Q: The target is a bacterial transposase IS200-like domain-containing protein: MPGPLHFSRRNLPHFRLDGASYFITWRLHPTQKELSETERDGVVAILRRFEGHRYRLHGYVVMNDHVHVMVEAVEPWRLHQILHSWKSFSAYTLQRRYGRLGSVWQDESFDRVIRDEAEYAEKRTYILNNPAKRWPNMAGYPWVWAVGE

The starting antibody Fv, numbered sequentially along each chain, is: VH: DVQLQESGPSLVKPSQTLSLTCSVTGDSVADELNSWIRKFPGNRLEYMGYVMEDDQTGYNPSLKSRISITRDTSKNQYYLDLNSVTTEDTATYYCANGALYYWGQGTLVTVSA VL: DIVLTQSPATLSVTPGNSVSLSCRASQSIGTSLHWYQQKSHESPRLLIKFASTLMSGIPSRFSGSGSGTDFTLSINSVETEDFGMYFCQQNKKSNYTFGGGTKLEIK

Modelled complex:
């Protein structure tokens, strides 16, 4: 068997897909204005809240109107419990601290299992490059991160 | 700061049910994976099981017919019931949560006639 | 069940020397391996999570390495407070398991 895919040892630990890792996307409800910078800070804090307890984050980006996350659940926690918690806490925070009204997020979320190291690398790159694709001339974007960055 | 404290009997007779309580402060039982672990004489640790949100449970297969783990979120407590104990159940019992980061101090339970 | 085999069972060391403790899993667990210290009459204390991440408040002389099936806890320049039991634990599967432990004792 070939060994794990290895492009760099510096900030890319062994990326073997031994358990279920997922790429997840969810979006603001169409009636909501874009997330402000302080609201994006809040969403990032919520994504990180149970890192190392319920899940391990592999990457995320909080865009103006949607979120992408790469995540591995820690058993016995299930992906749906984690996603529900993220959406519920962030919706509550946006409503109570930032004055939003009505449904914050669309009910539907996309998730898909990451099947191998090539797909892992592709999704990591997609997350890291998402802000530059949306805003090609932006210098630095704070609400993006992945393992090895 | 999170603190866990086990309470219950230190001596249980064979065939009885061992019942222990874990009282939690500084964290919410409703939001956590609430675990029981025991340590036998000879330093062997055994994960016994858990209770979590929606009263979801999971039990060590070796105990499955005898164990029940429940919670009371209004009291911020969770419980171990181990039925039909034998002397082989003599151990120090720990409660733990937070991905087994926070542990109680442990309580020695001796099963003896 | 995922069996964790620790070796050696007992490790005698003179303070100031360095040691390595081994944990081997019966199947690949990625980096879902954690190290605990337990001193006499105390509860287990988490030292290292996910093979190599040192917990806050744990001295830097402790380090962890490995992935898959073979894992190592290293202690550089053992101090007298380091003597006690060391356990590995896996959370790859929800039926969590512990290794049998390594007793670190004064030589």
């Amino acid at each position: 068997m070939p060994g794990p895919l290895h492009f760099s040892r510096r900030n890319l630990p062994h990326f073997r897909l031994d358990g279920a890792s997922y790429f997840i996307t969810w979006r603001l409800h169409p009636t909501q204005k874009e997330l402000s910078e302080t609201e994006r800070d809040g969403v990032v804090a919520i994504l990180r809240r149970f890192e190392g307890h319920r899940y391990r984050l592999h990457g995320y980006v909080v865009m103006n109107d949607h979120v992408h996350v790469m995540v591995e659940a820690v058993e016995p926690w299930r992906l749906h419990q984690i996603l529900h918690s993220w959406k519920s806490f962030s919706a509550y925070t946006l409503q109570r601290r930032y004055g939003r009204l009505g449904s914050v997020w669309q009910d539907e979320s996309f998730d898909r299992v990451i099947r191998d190291e090539a797909e892992y690398a592709e999704k990591r790159t997609y997350i890291l490059n998402n802000p530059a694709k949306r805003w090609p001339n932006m210098a630095g974007y704070p609400w993006v991160w992945a393992v090895g960055e | 700061d999170v603190q866990l404290q086990e309470s219950g009997p230190s001596l249980v007779k064979p065939s009885q049910t061992l019942s222990l309580t874990c009282s939690v402060t500084g964290d919410s039982v409703a939001d956590e994976l609430n675990s029981w672990i025991r340590k036998f004489p000879g330093n062997r640790l055994e994960y016994m099981g858990y209770v979590m949100e929606d009263d979801q449970t999971g039990y060590n297969p070796s105990l499955k017919s005898r164990i029940s783990i429940t919670r009371d979120t209004s009291k911020n407590q969770y419980y171990l019931d181990l039925n039909s104990v034998t002397t082989e159940d003599t151990a120090t019992y720990y409660c733990a949560n937070g991905a087994l980061y926070y542990w109680g101090q442990g309580t020695l339970v001796t099963v003896s006639a | 069940d995922i069996v964790l085999t620790q070796s050696p069972a007992t490790l005698s060391v003179t303070p100031g020397n360095s040691v390595s403790l081994s944990c081997r899993a019966s199947q690949s667990i990625g980096t879902s391996l954690h190290w605990y210290q337990q001193k006499s009459h105390e509860s287990p204390r988490l030292l290292i999570k996910f093979a190599s991440t040192l917990m806050s408040g744990i001295p830097s002389r402790f380090s962890g390495s490995g992935s898959g099936t073979d894992f190592t806890l290293s202690i550089n320049s053992v101090e007298t407070e380091d003597f006690g039991m060391y356990f590995c634990q896996q959370n790859k599967k929800s039926n969590y398991t512990f290794g049998g432990g390594t007793k670190l004792e004064i030589k």

A: Every structure and outcome here is computed, so "better" and "worse" refer to predictions and not to measured affinities.

Q: The first step combines heavy-chain G98P with light-chain N91Y and K93L. Is the variant predicted to be better, worse or tied?

A: Far worse. The original residues only graze the target, G98 at H53, N91 at V74 and E75, and K93 at E75. The variant cannot be placed reliably. A rigid proline or bulky tyrosine may disturb the CDR3 loops, but their effects cannot be separated.

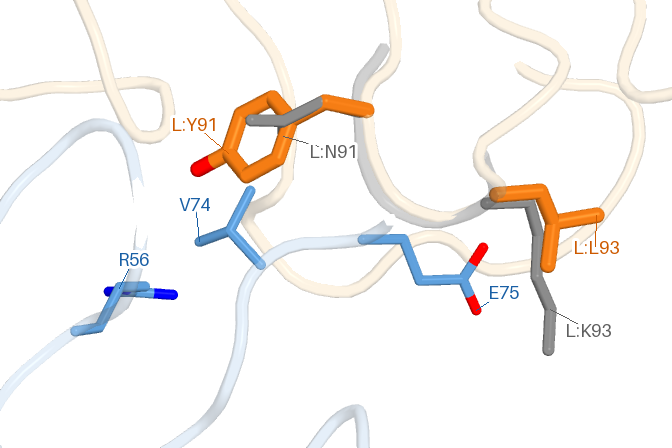
Light-chain N91Y and K93L near target R56, V74 and E75, with old side chains gray, new ones orange and target residues blue. Here and below, any dashes link polar atoms that lie close in one sampled model; the text follows the consensus of the predictions, so the two can differ.

Q: Following heavy-chain M52L and E53L with light-chain N91T, how does predicted binding compare with the current lead, still the starting design?

A: It is much weaker. In CDR-H2, M52 rests against target P76 and W77, while L52 reaches only W77. L53 trades a hydrogen bond to target Q81 for packing against W77 and Q81, and T91 stays marginal. Light-chain F50 gains contact with target V74, but light-chain S94 loses its backbone hydrogen bond to target E75. The losses around E75 and P76 may be what matters.

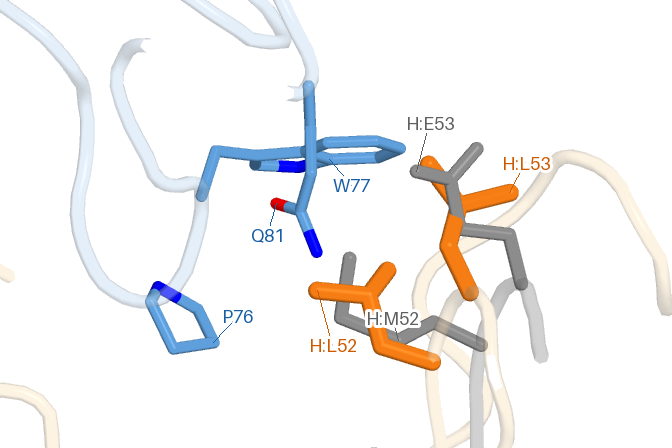
Heavy-chain M52L and E53L beside target P76, W77 and Q81.

Q: Suppose I claim that light-chain S28R with N91S binds about as well as the current lead in the predictions. True or false?

A: False; it is predicted to bind far worse. Position 28 only brushes target D18 before and after, so the arginine forms no salt bridge. S91 keeps a faint contact with target E75 but not V74, which light-chain F50 now meets. These small shifts do not explain the drop.

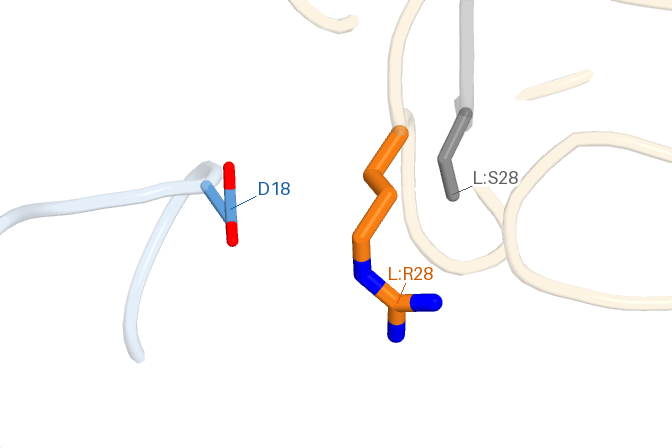
Light-chain S28R near target D18.

Q: Is the predicted effect of heavy-chain L33I and A99R with light-chain F50I positive, negative or null?

A: Strongly negative. In the current lead, L33 lies against target P76 and W77, A99 against H53, and F50 against G52 and R56. No dependable binding arrangement emerges for the variant. Altered branching, a long charged side chain in place of alanine, or the missing ring could each spoil the fit.

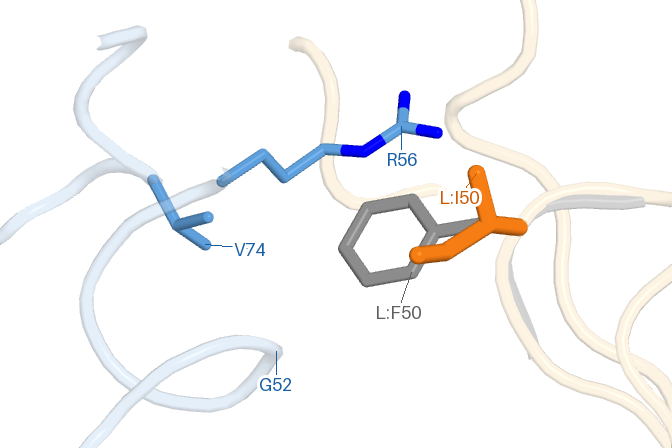
Light-chain F50I near target G52, R56 and V74, with the variant laid onto the earlier pose.

Q: What happens to predicted affinity with light-chain I29L, F50L and S94R?

A: It falls sharply. L29 loses a faint contact with target D18, L50 keeps target G52 and R56 while adding E51, and R94 preserves the serine's contacts. Heavy-chain E32 gains a salt bridge to target R54, and light-chain K49 and N91 gain hydrogen bonds to the target backbone at E51 and G52. Heavy-chain Q56, however, loses its bond to target Q81. The binder seems to shift, and the new contacts do not add up to a better fit.

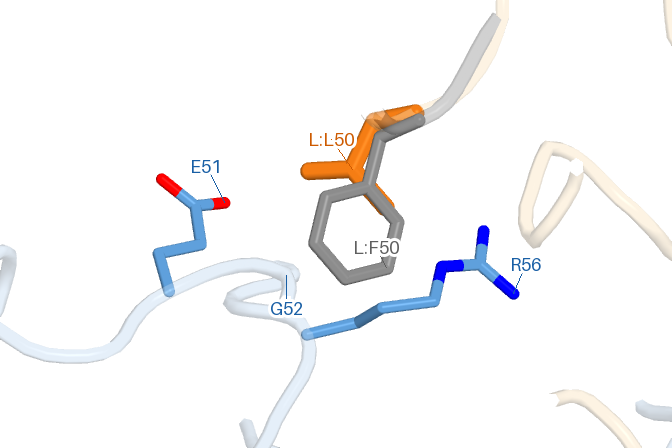
Light-chain F50L near target E51, G52 and R56, with the old binder laid onto the new pose.

Q: How would you tag the prediction for heavy-chain M52Y with light-chain K92Y: better, worse or tie?

A: Worse, by a wide margin. Flexible side chains, M52 against target P76 and W77 and K92 against target D18, give way to stiff rings, and the modelled complex becomes uncertain. Crowding or the lost charge near D18 might be responsible.

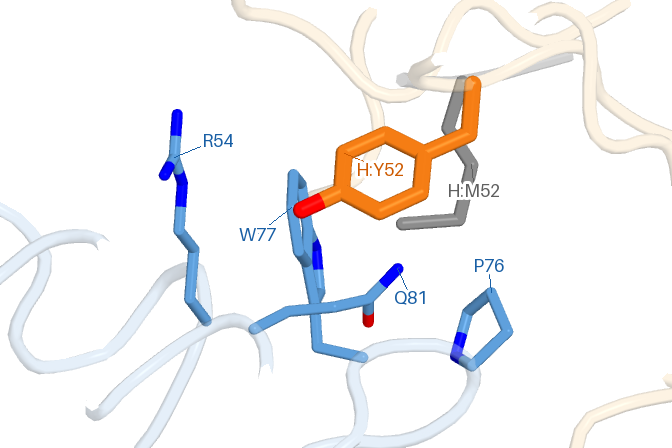
Heavy-chain M52Y near target R54, P76, W77 and Q81, with the variant laid onto the earlier pose.

Q: After light-chain F50Y and K92P, how does modelled binding compare with the current lead?

A: It is far weaker, with no trustworthy placement. Tyrosine adds a hydroxyl to the ring facing target G52 and R56. Proline removes the lysine beside target D18 and constrains CDR-L3. Either could be the problem.

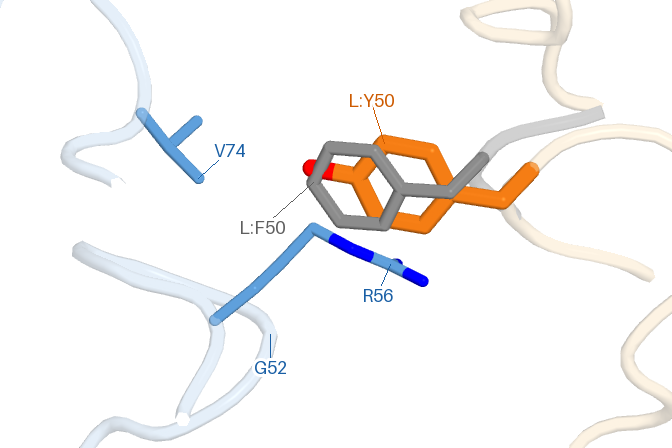
Light-chain F50Y beside target G52, R56 and V74.

Q: Heavy-chain Y50V with E53M leaves predicted binding about equal: true or false?

A: False; predicted binding is much worse. Y50 normally meets target P76, and E53 hydrogen-bonds to target Q81, but the variant's contacts cannot be assigned reliably. Aromatic rings pair well with proline, and valine may be too short to substitute, though E53M could also contribute.

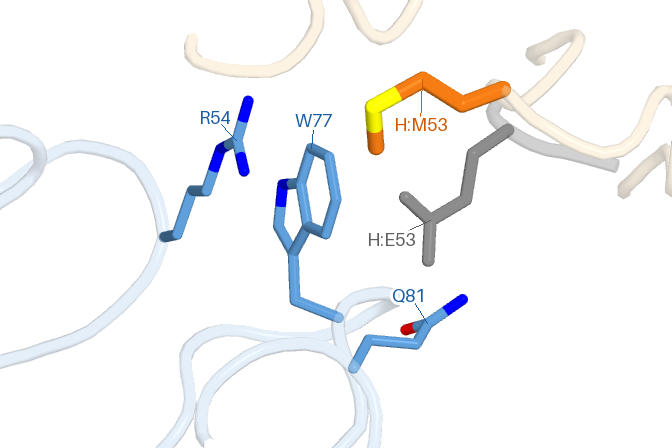
Heavy-chain E53M near target R54, W77 and Q81, with the variant laid onto the earlier pose.

Q: Do heavy-chain E53D and light-chain Y96F have a positive, negative or null effect on computed affinity?

A: Negative, and large. The shorter D53 no longer holds target Q81. F96 still lies against target E75 but lacks the hydroxyl that bonds to its backbone. Light-chain S94 also loses its bond to E75 and its contact with P76, while light-chain F50 picks up target V74. These conservative replacements appear to loosen the hold on the E75 loop.

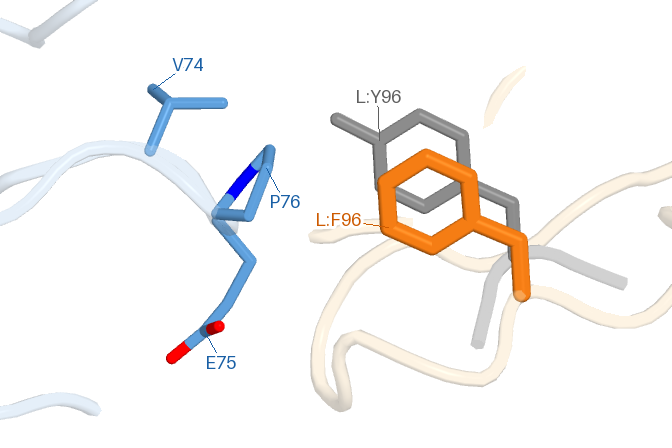
Light-chain Y96F beside target V74, E75 and P76.

Q: How does predicted affinity change with heavy-chain E32D and E53L?

A: It rises, and this variant becomes the current lead. Position 32 only skims target W77 with either acid. L53 gives up the hydrogen bond to target Q81 and settles against W77, whose ring suits a nonpolar partner. That plausibly helps, but E32D comes with it, and E53L also appears in the much weaker second step, so it guarantees no gain.

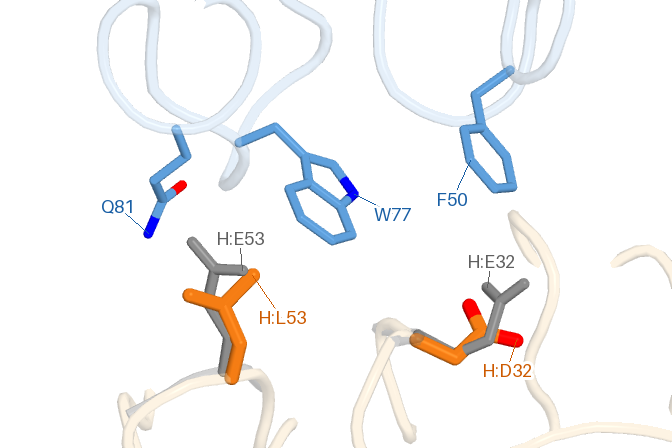
Heavy-chain E53L and E32D near target F50, W77 and Q81.

Q: Is heavy-chain L33N with light-chain K93A predicted to be better, worse or a tie?

A: Far worse. N33 still touches target P76 and W77, and position 93 remains barely in reach of target E75, but light-chain S94 loses its backbone bond to E75. A polar amide probably suits those rings less well than leucine, and removing lysine near an acid may also cost something.

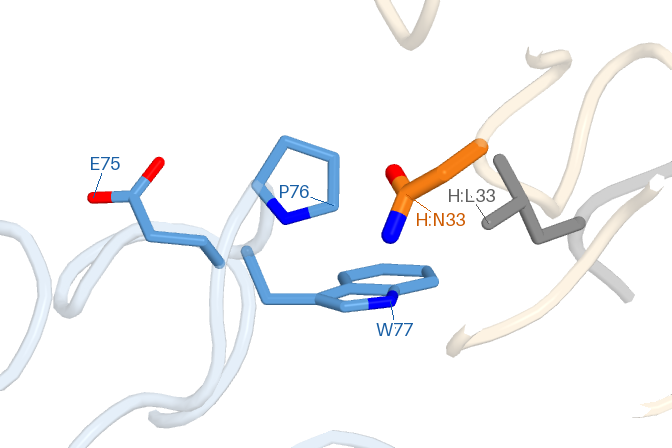
Heavy-chain L33N beside target E75, P76 and W77.

Q: With heavy-chain D32G and Y101H plus light-chain S94V, how does predicted binding compare with the current lead?

A: It is stronger, and all these replacements carry forward into the new lead. G32 stays peripheral to target W77, and H101 gives up the tyrosine's contact with target H53. V94 keeps the backbone bond to target E75 and offers a nonpolar surface to E75 and P76. Meanwhile, heavy-chain D31 gains salt bridges to target R49 and R54 and contact with target F50. Glycine may let CDR-H1 turn D31 toward the arginines, though no replacement is tested alone.

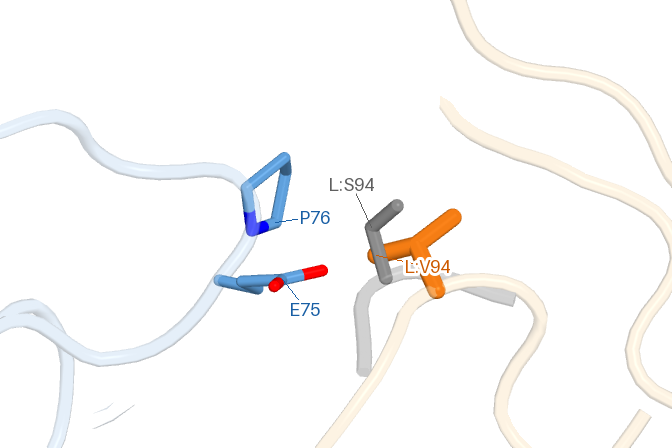
Light-chain S94V beside target E75 and P76.

Q: True or false: heavy-chain D31L with light-chain F50L is predicted to match the current lead?

A: False; it is predicted to bind much worse. L31 keeps the backbone bond to target R54 but loses the salt bridges and the contact with target F50. Light-chain L50 retains target G52 but not R56. Heavy-chain L33 gains target W77, and light-chain K49 and N91 bond to the target backbone as in the earlier F50L variant. These gains apparently cannot make up for the lost charge pairing and ring.

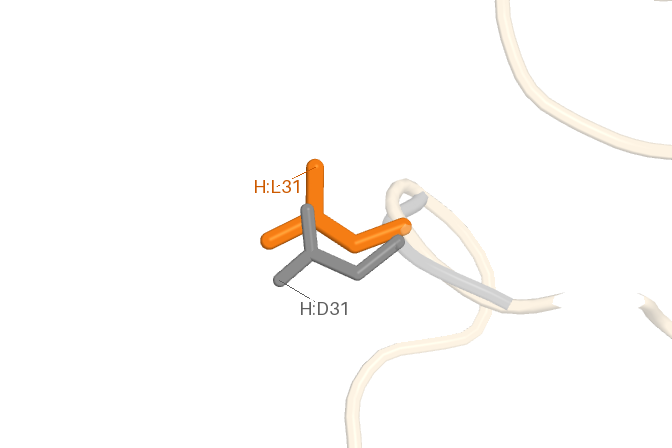
Heavy-chain D31L, with the old binder laid onto the new pose and no target residue close enough to draw.

Q: Is the modelled effect of heavy-chain G32F and G98E with light-chain Y96K positive, negative or null?

A: Heavily negative. F32 reaches target F50, E98 meets target H53 and forms a salt bridge with R54, and heavy-chain L33 and H101 gain contacts. But heavy-chain D31 loses target R49, F50 and its salt bridge to R54, so the newcomers seem to displace it. K96 also gives up the tyrosine's hydrogen bond and close fit at target E75.

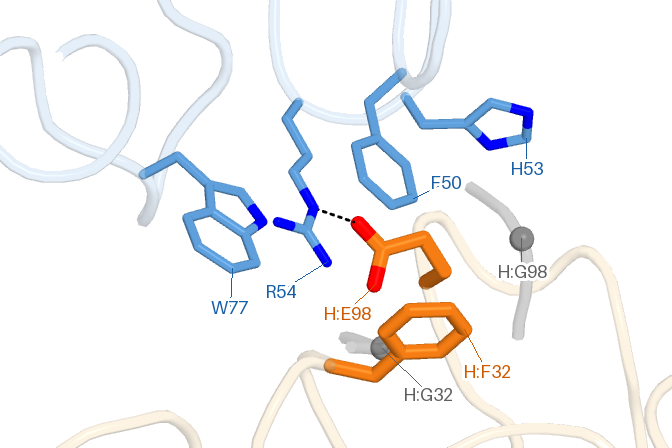
Heavy-chain G98E and G32F near target F50, H53, R54 and W77.

Q: What do heavy-chain L33Y and L53W do to predicted affinity?

A: It drops steeply. In the current lead, L33 sits against target P76, and L53 against W77 and Q81. With aromatics at both positions, the binder has no reliable modelled position, perhaps because they overfill the space.

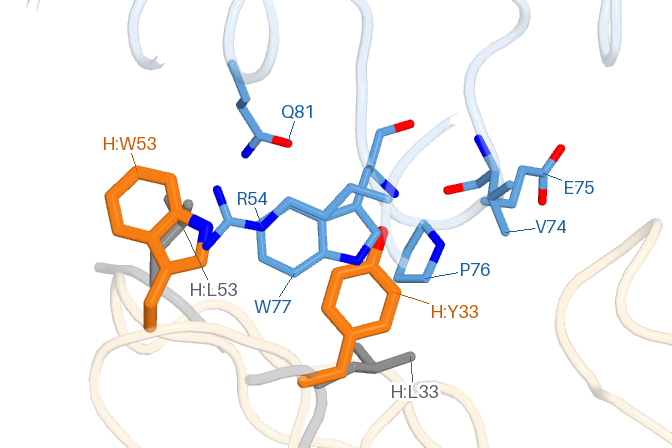
Heavy-chain L33Y and L53W near target R54, V74, E75, P76, W77 and Q81, with the variant laid onto the earlier pose.

Q: Better, worse or tie: what is the prediction for heavy-chain D31E with Q56Y?

A: Much worse. E31 keeps the salt bridge to target R49 and the backbone bond to R54, but loses the R54 salt bridge and target F50. Y56 cannot reproduce the hydrogen bond to target Q81, and heavy-chain L53 loses target W77 as L33 gains it. Side-chain length may matter at 31 as well as charge, though Q56Y clouds the comparison.

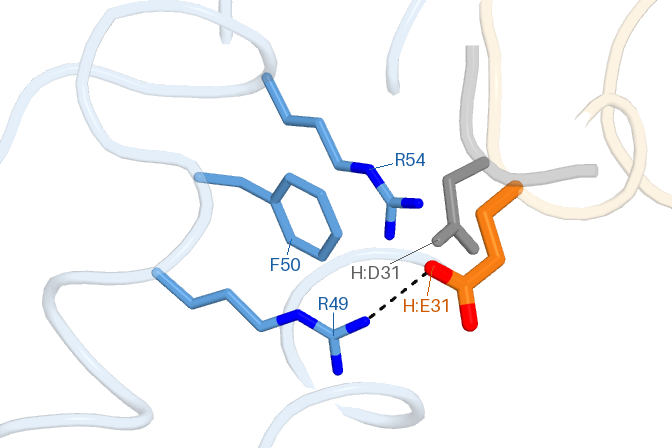
Heavy-chain D31E beside target R49, F50 and R54.

Q: Following light-chain N91R, V94G and Y96W, how does predicted binding compare with the current lead?

A: It is far weaker. R91 loses the faint contacts with target V74 and E75. G94 keeps its backbone bond to E75 but has no side chain to cover E75 and P76. W96 moves onto P76 and loses the tyrosine's bond to E75. Heavy-chain D31 also loses target F50 and its R54 salt bridge, suggesting that the disturbance spreads across the interface.

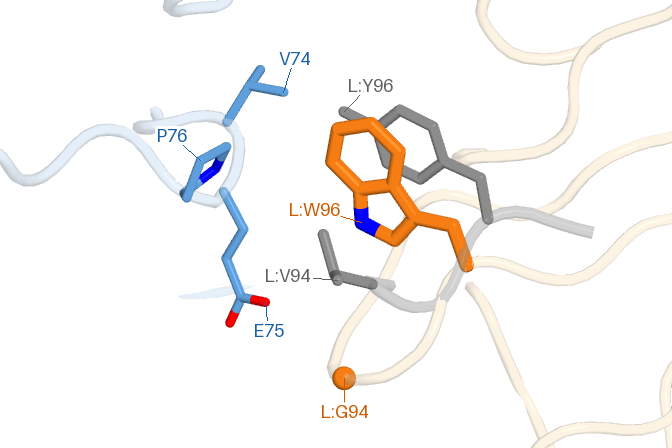
Light-chain Y96W and V94G beside target V74, E75 and P76.

Q: Which design comes out best overall?

A: The one from step twelve, which has a confidently modelled interface and is predicted to bind better than the start. It carries heavy-chain E32G, E53L and Y101H and light-chain S94V: VH: DVQLQESGPSLVKPSQTLSLTCSVTGDSVADGLNSWIRKFPGNRLEYMGYVMLDDQTGYNPSLKSRISITRDTSKNQYYLDLNSVTTEDTATYYCANGALHYWGQGTLVTVSA VL: DIVLTQSPATLSVTPGNSVSLSCRASQSIGTSLHWYQQKSHESPRLLIKFASTLMSGIPSRFSGSGSGTDFTLSINSVETEDFGMYFCQQNKKVNYTFGGGTKLEIK

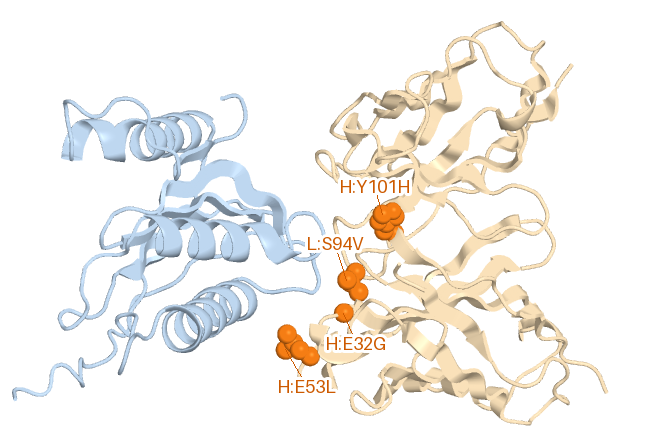
The whole final complex, with the target pale blue, the binder pale orange and side chains that differ from the start as orange spheres.

Q: What does this target want from a binder?

A: The predictions favor a short acid at heavy-chain 31, paired with target R49 and R54, and a small neighbor at 32. Around target P76 and W77, they favor heavy-chain Y50 and medium-sized nonpolar side chains at heavy-chain L33, M52 and L53. Heavy-chain Q56 supplies a hydrogen bond to target Q81, and the small heavy-chain A99 fits against target H53.

On the light chain, the favored design holds target E75 through the backbone of V94 and the hydroxyl of Y96. It places the F50 ring against target G52 and R56, hydrogen-bonds T31 to R56, and pairs K93 with target D18.

The predictions discourage added aromatic bulk around P76 and W77, prolines in the CDR3 loops, and replacements that trade away the hold on E75 or the arginines for contacts elsewhere. Every step combines replacements, so these preferences are inferences from combinations.